A methionine sits on one helix of this site, with an arginine just before it and a pair of alanines a turn further on. Together they offer an oily patch edged with charge. The target is a terminase from Alphaproteobacteria, and the binder is a helical miniprotein of 73 residues.

Target sequence: MAIEPEQMEDPVKIRNLMKNARAKDRLDIVLRCQVRLAQLAGRQYQDQLEREFWTAVHVAEEFATAKNGKTTKLSRTRQKERRVGVVQCLIDWALDSDTTEGFRMLCAAQRPELTGEAIVVRHRGRFDEVVVAGAEGKLRQNGIDPSRVL

Starting binder: DRVSDAELDRARRVLSSFSAEELYALIVELRQGEEGSSVEVRSPDGESVRIRRGSRLYLRLIQAYFQRNMLRR

Backbone model:
Amino acid sequence: MAIEPEQMEDPVKIRNLMKNARAKDRLDIVLRCQVRLAQLAGRQYQDQLEREFWTAVHVAEEFATAKNGKTTKLSRTRQKERRVGVVQCLIDWALDSDTTEGFRMLCAAQRPELTGEAIVVRHRGRFDEVVVAGAEGKLRQNGIDPSRVL
Amino acid sequence: DRVSDAELDRARRVLSSFSAEELYALIVELRQGEEGSSVEVRSPDGESVRIRRGSRLYLRLIQAYFQRNMLRR
């Protein structure tokens, strides 16, 4: 029976699978577990844009935790969101020419739909065209056709 | 595609000399190229490997990038 993190609902079991996969150097399974944990965390939000934003934050935190070897939160992002809200955080990401480590890992993993830039593209009606163009440009500069994130 | 074990080992050695940023740049370069495109990657020791988009070597490149971004302990 194939291992399917995408079908698992229990975060404890997903973390156990991830620990075992990491010990066996199955980084493909580790990544799938990290994404699944983030998606489950994002489900607690009712608004679709908020769910996607928090999924992106949680996946970046899972990546940072794996890199640091200890639980790591995106404290600056979380503080900013409390101050300016999700939409403004997304605007600022899209217009920032720099990429984050989380963005690059998602693009490399062929999961660009999970990036903040992808959220802007999918929800373009909520953003000015210059912001959407910024998000699309960042995706293209990193080898991702924006049509892939719809 | 058809990649020998020796070629995989050479790729692993060559790629081990690169930073996460350099590995990512290679991934992006290959992704932006036409289907079937490839790049020659050379280590400081002069050893080289040609990596074609979509090959087992390309998958090894992606794995090397991920390993740089995870604590090894």

Every structure and binding change here is a computer prediction, not a measurement.

The binder's second helix lies against target Arg104, Ala108 and the stretch around Asn142. Its third covers target Met105 and reaches Leu27 and Leu31. Each variant makes substitutions in the baseline, the best binder so far.

## Proline and methionine

How do R31P and Q63M affect binding strength? It is predicted to fall sharply. Binder Arg31 hydrogen-bonds to the backbone of target Cys107 and Ala108, while proline makes no steady contact and probably strains the helix. The pose shifts, with binder Met63 settling on target Ala108, Ala109 and Gln110.

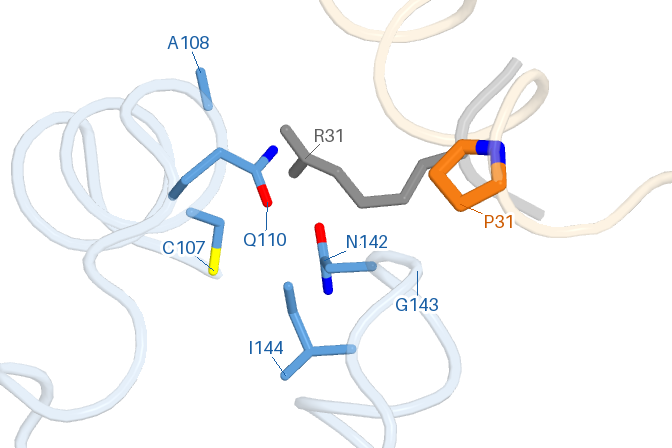
R31P beside target Cys107, Ala108 and Gly143, with the old side chain gray, the new one orange and target residues blue. The close-ups each come from a single predicted structure, whose polar contacts are dashed; a bond that most other predictions lack is treated as absent in the text.

## Smaller side chains

Is binding preserved, improved or reduced by I27T, V28A, R31V and N69S? The prediction is greatly reduced binding, with no reliable placement. Binder Val28 normally rests on target Asn142, and Asn69 on target Met105. Trimming both along with Arg31 may leave too little surface to hold.

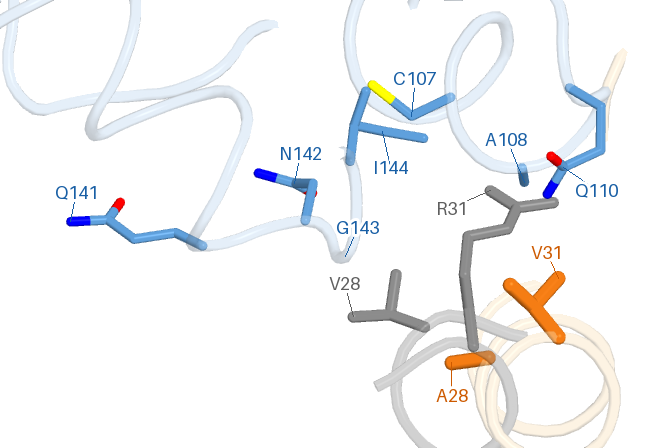
R31V and V28A near target Ala108, Asn142 and Gly143.

## Two acids

Do I27L, Y65E and M70D weaken or strengthen the grip? They weaken it in the model. The pose shifts, and although binder Leu27 packs against target Ala108, Glu65 loses the tyrosine's hold on target Arg104, Met105 and Ala108. Binder Asp70 leaves target Leu27 and Val30 and lands near the like charge of Glu101. Acids seem poorly suited to this oily face.

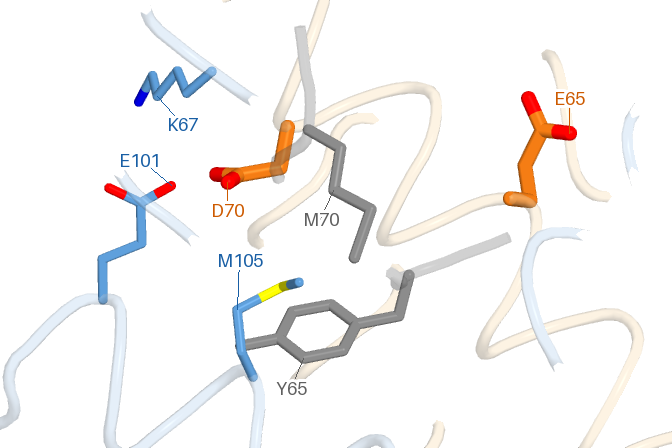
M70D and Y65E near target Lys67, Glu101 and Met105, with the old binder overlaid on the new pose.

## Phenylalanine and serine

What do Y24F and Q32S do to binding strength? Computed strength decreases. Binder Phe24 keeps the ring's packing but lacks the hydroxyl that bonds to target Asn142. Binder Ser32 loses glutamine's hydrogen bond to the target Arg140 backbone. Either loss could contribute.

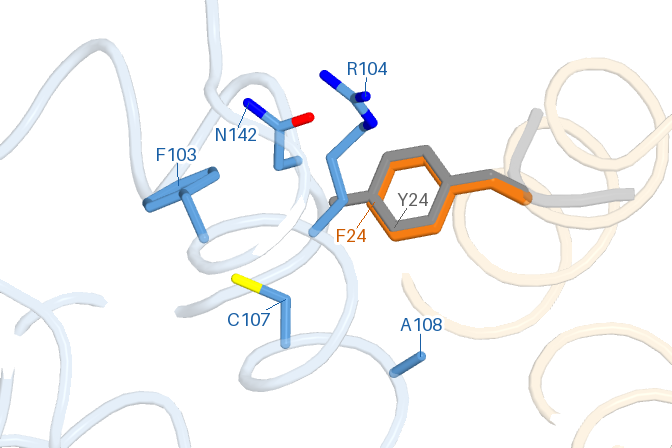
Y24F among target Arg104, Cys107, Ala108 and Asn142.

## Changes on both helices

Does binding improve, hold or fall with R31H, Q32N, I62T and F66M? It is predicted to hold. Binder His31 and Asn32 give up their predecessors' hydrogen bonds, while Thr62 still only grazes the target. Possibly in compensation, binder Met66 spreads over target Leu27, Leu31 and Met105, and binder Tyr58 bonds to target Gln110.

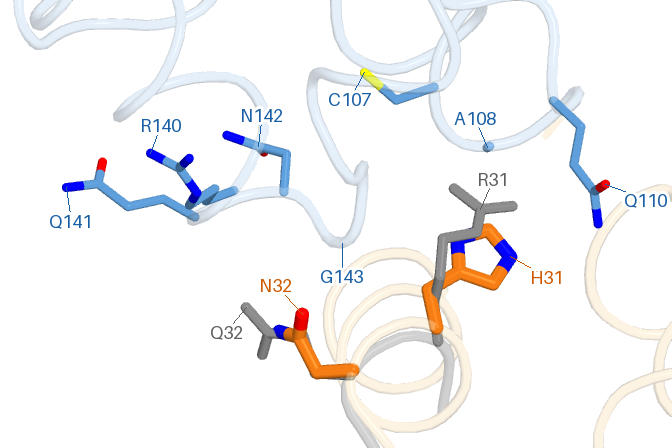
R31H and Q32N near target Ala108, Arg140 and Gly143.

## Asparagine and lysine

Do Y24N and R31K tighten or loosen the grip? They loosen it greatly in the model, which finds no dependable pose. Lysine keeps arginine's charge, but asparagine cannot replace the broad ring of binder Tyr24 against target Arg104 and Ala108, a plausible cause.

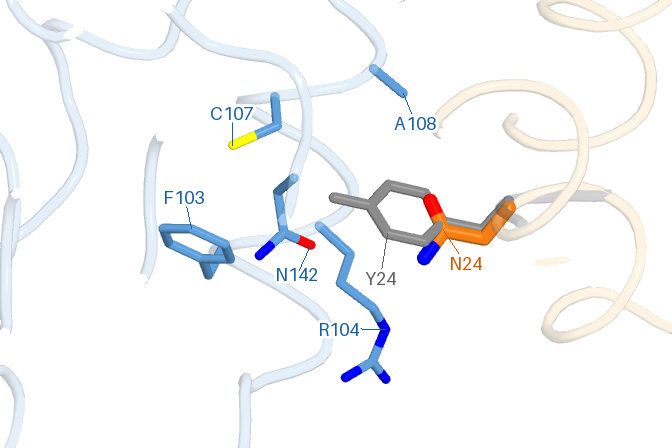
Y24N near target Arg104, Ala108 and Asn142, overlaid on the earlier pose.

## Branched residues and an arginine

What is the impact of I27T, V28I, Q63R and Q67L? Predicted binding strength drops steeply. These positions border target Ala108, Asn142 and Leu27, but without a trustworthy pose, contacts cannot tell us which substitution matters.

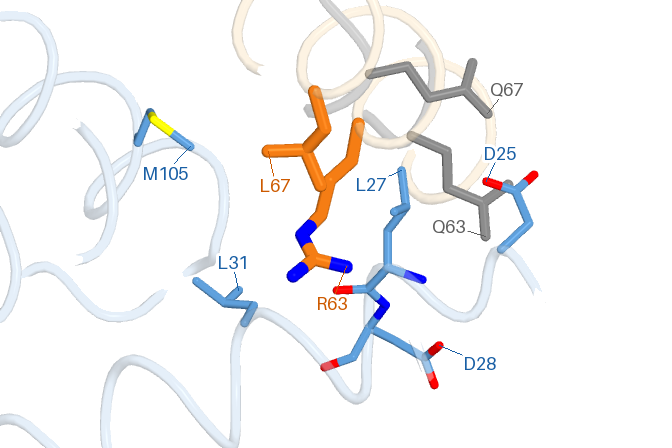
Q67L and Q63R near target Asp25 and Leu27, overlaid on the earlier pose.

## Valine, lysine and glutamine

Is binding maintained, raised or lowered by I27V, V28K and F66Q? It is expected to be far lower, and the placement is uncertain. Binder Phe66 packs on target Leu31 and Ala109, and Val28 on target Asn142. Making both polar may discourage their burial.

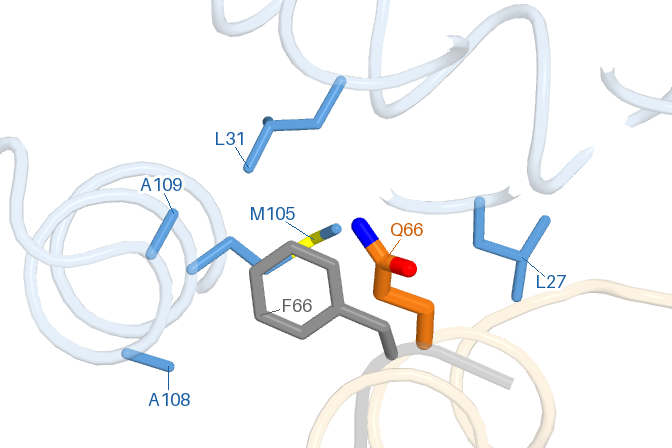
F66Q near target Leu31, Met105 and Ala109.

## Serine, tyrosine and aspartate

Do Y24S, Q67Y and L71D strengthen or weaken the hold? The model weakens it and docks the binder differently. Binder Ser24 leaves the tyrosine's site and merely brushes target Asp25, while Tyr67 and Asp71 find no steady partners. The missing ring may have helped set the orientation.

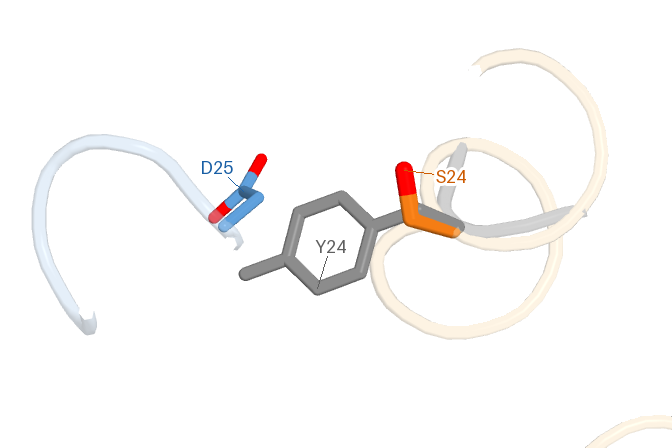
Y24S near target Asp25, with the old binder overlaid on the new pose.

## Along the third helix

How does binding strength respond to R56A, Y65F and F66L? It is predicted to increase, making this the new baseline. Binder Phe65 keeps the tyrosine's contacts without a hydroxyl. Binder Leu66 trades target Leu31 for Met105, and binder Met70 picks up that leucine. Position 56 has no steady contact either way. A snugger hydrophobic fit may explain the gain, though no substitution is isolated.

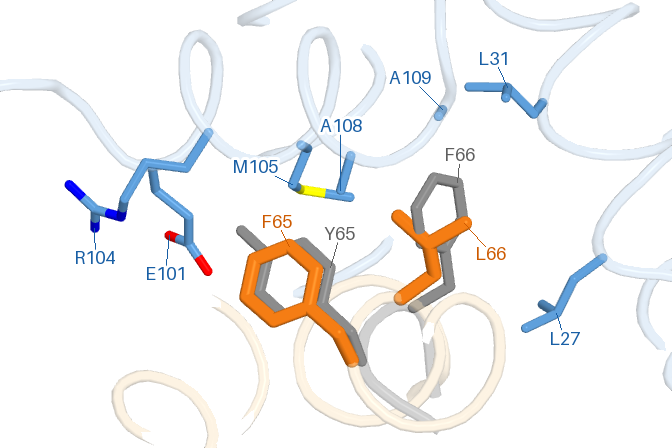
F66L and Y65F around target Leu31, Met105, Ala108 and Ala109.

## Glutamine, methionine and tyrosine

Is binding preserved, improved or reduced after R31Q, Y58M and N69Y? Reduced, by prediction. Binder Gln31 keeps the backbone bond to target Ala108 but not Cys107, and Met58 loses a faint touch on target Gln110. Binder Tyr69 reaches target Lys67, Glu101 and Met105, but Phe65 comes off target Arg104 and Met105, perhaps crowded by the new ring.

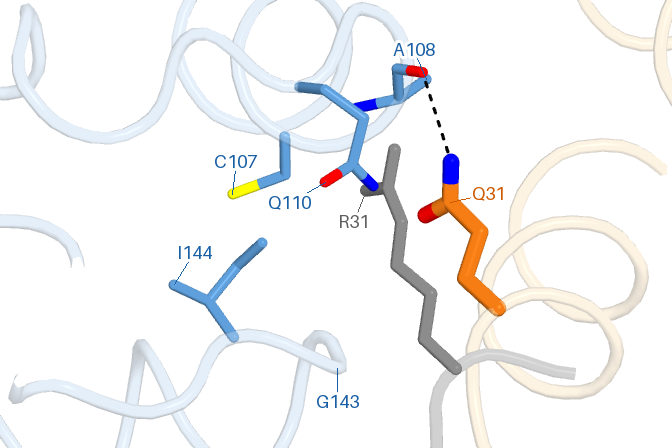
R31Q near target Cys107, Ala108 and Gly143.

## Along the second helix

Do Y24D, V28T and R31W loosen or tighten the grip? The modelled grip is much looser, with no convincing pose. Polar groups replace the binder's ring and valine against target Asn142, and a bulky tryptophan replaces a flexible arginine. Any of these could be disruptive.

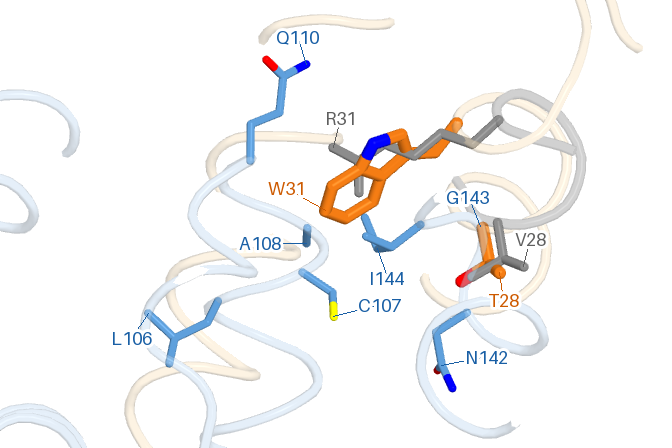
R31W and V28T near target Ala108, Asn142 and Gly143, overlaid on the earlier pose.

## Positions 69 and 71

What effect do N69A and L71Y have on binding strength? It rises in the prediction, and both join the baseline. Binder Ala69 keeps its contact with target Met105, adds Glu101, and bonds through its backbone to target Lys67. Binder Tyr71 covers target Arg22 and Leu27, as leucine did. The small alanine may let the helix sit closer, or the ring may provide better cover.

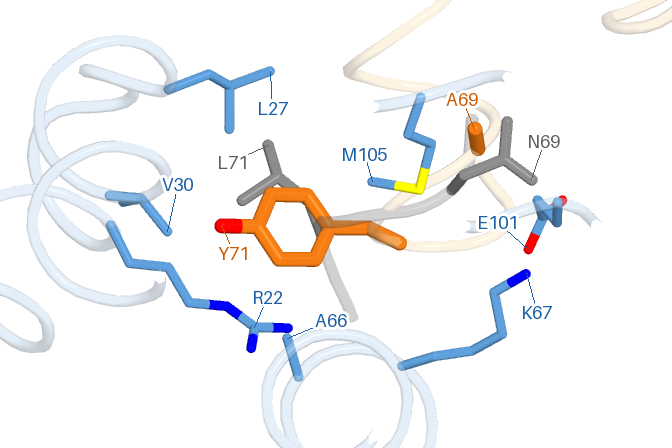
N69A and L71Y near target Arg22, Leu27, Lys67 and Met105.

## Leucine and tryptophan

Does binding hold, rise or fall with Y24L and Q32W? It is predicted to fall heavily, leaving no reliable pose. Leucine has neither the flat ring nor the hydroxyl that binder Tyr24 presents to target Asn142. Tryptophan may also be too bulky beside target Arg140.

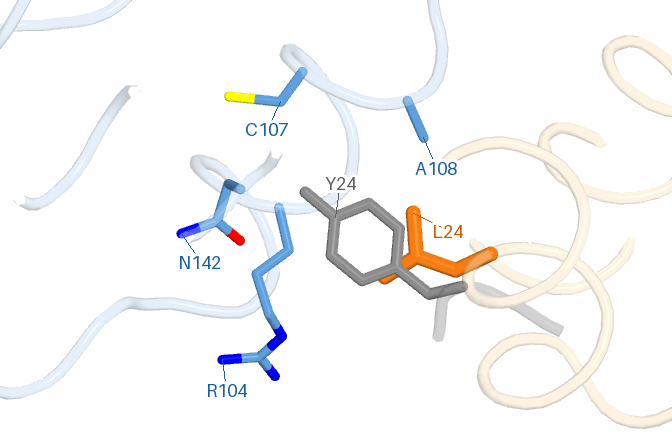
Y24L near target Arg104, Ala108 and Asn142.

## Scattered positions

Do R12K, S37G, Q67L and R73Q weaken or strengthen the grip? Neither, as the computed grip is essentially unchanged, so the baseline stays. Binder Leu67 rests on target Leu27 just as glutamine does, and the other positions make no lasting contact.

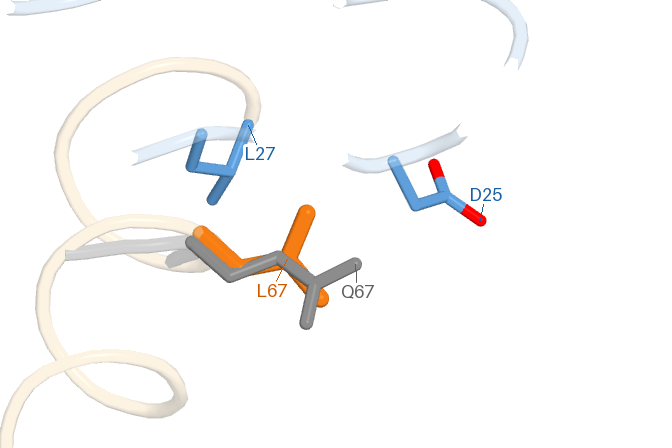
Q67L beside target Asp25 and Leu27.

## Glutamate and lysine

How do D9E and Q32K change binding strength? Predicted strength is about the same, and neither is kept. Binder position 9 lies off the interface. Binder Lys32 swaps the backbone bond to target Arg140 for packing on Gln141, and binder Ala69 loses its bond to target Lys67. Those bonds appear dispensable here.

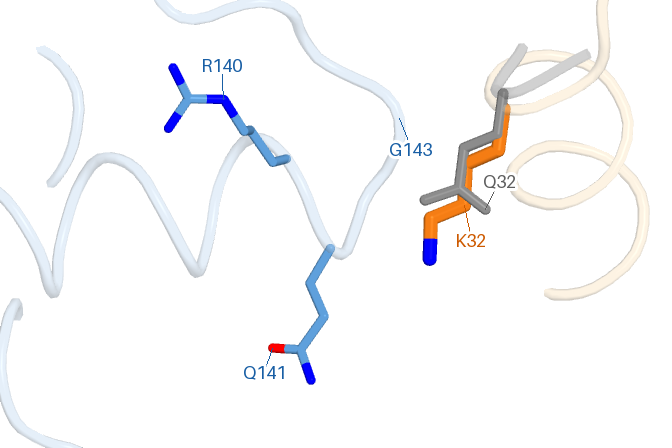
Q32K near target Arg140, Gln141 and Gly143.

## Two leucines and an asparagine

Is binding preserved, improved or reduced with Q63N, F65L and A69L? Much reduced, according to the model. Binder Phe65 spans target Arg104, Met105 and Ala108, whereas leucine only skims the alanine. Binder Leu69 keeps its packing but loses the bond to target Lys67, and Asn63 makes no steady contact. Position 65 seems to need a ring's breadth as well as oiliness.

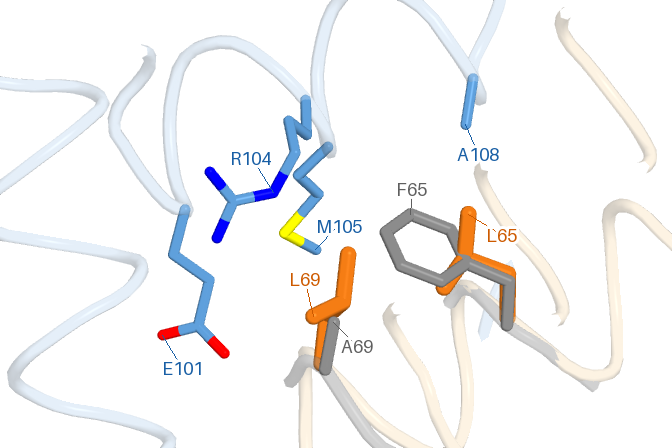
A69L and F65L near target Glu101, Arg104, Met105 and Ala108.

## Rearranging the arginines

Do R31N, Q63R, R72G and R73Q tighten or loosen the grip? They tighten it in the model and are carried forward. Binder Arg63 forms a salt bridge and a backbone hydrogen bond with target Asp25 and packs on Leu27. Binder Gly72 removes a positive charge near target Lys67, while position 73 stays unengaged.

Binder Asn31 touches target Gly143 without arginine's backbone bonds, and binder Tyr58 bonds to target Gln110. Better charge matching is a plausible reason for the gain, but Q63R also appeared in a much weaker variant, so context matters.

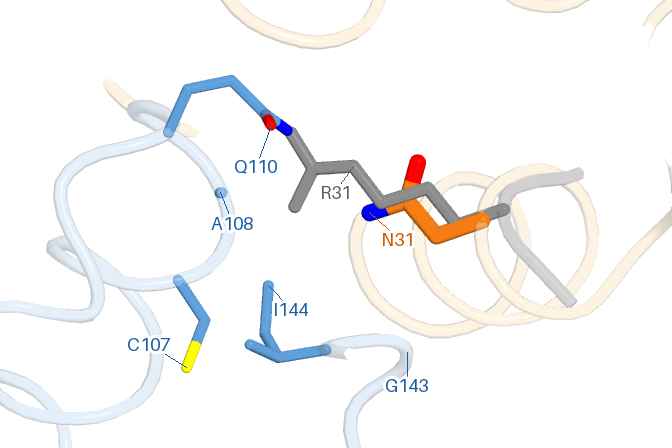
R31N near target Cys107, Ala108 and Gly143.

## What this target wants

That last variant is the best overall, with a confidently modelled interface and far stronger predicted binding than the start. It carries R31N, R56A, Q63R, Y65F, F66L, N69A, L71Y, R72G and R73Q.

Final binder: DRVSDAELDRARRVLSSFSAEELYALIVELNQGEEGSSVEVRSPDGESVRIRRGSALYLRLIRAFLQRAMYGQ

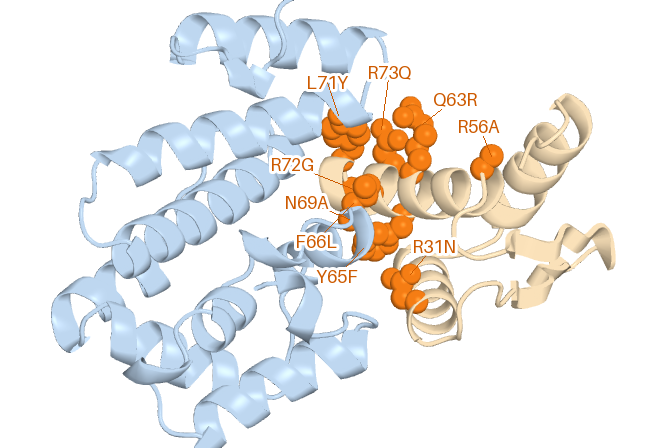
The final complex, with the target pale blue, the binder pale orange and side chains that differ from the start as orange spheres.

The predictions favor two aromatic anchors on the binder: Tyr24, which packs on target Arg104 and Ala108 and bonds to Asn142, and Phe65, which lies across target Arg104, Met105 and Ala108. Every variant replacing Tyr24 or removing the ring at 65 fares worse, though always with other substitutions present.

Around these, the favored binder has Val28 against target Asn142, Leu66 and a small Ala69 against Met105, and Met70 and Tyr71 over Leu27. At the rim, binder Arg63 pairs with target Asp25, and position 72 carries no charge near target Lys67. Binder positions 31 and 32 accept some polar alternatives.

The predictions argue against acids at binder positions 65 and 70, a polar residue at 66, bulk at 69, and proline within the second helix.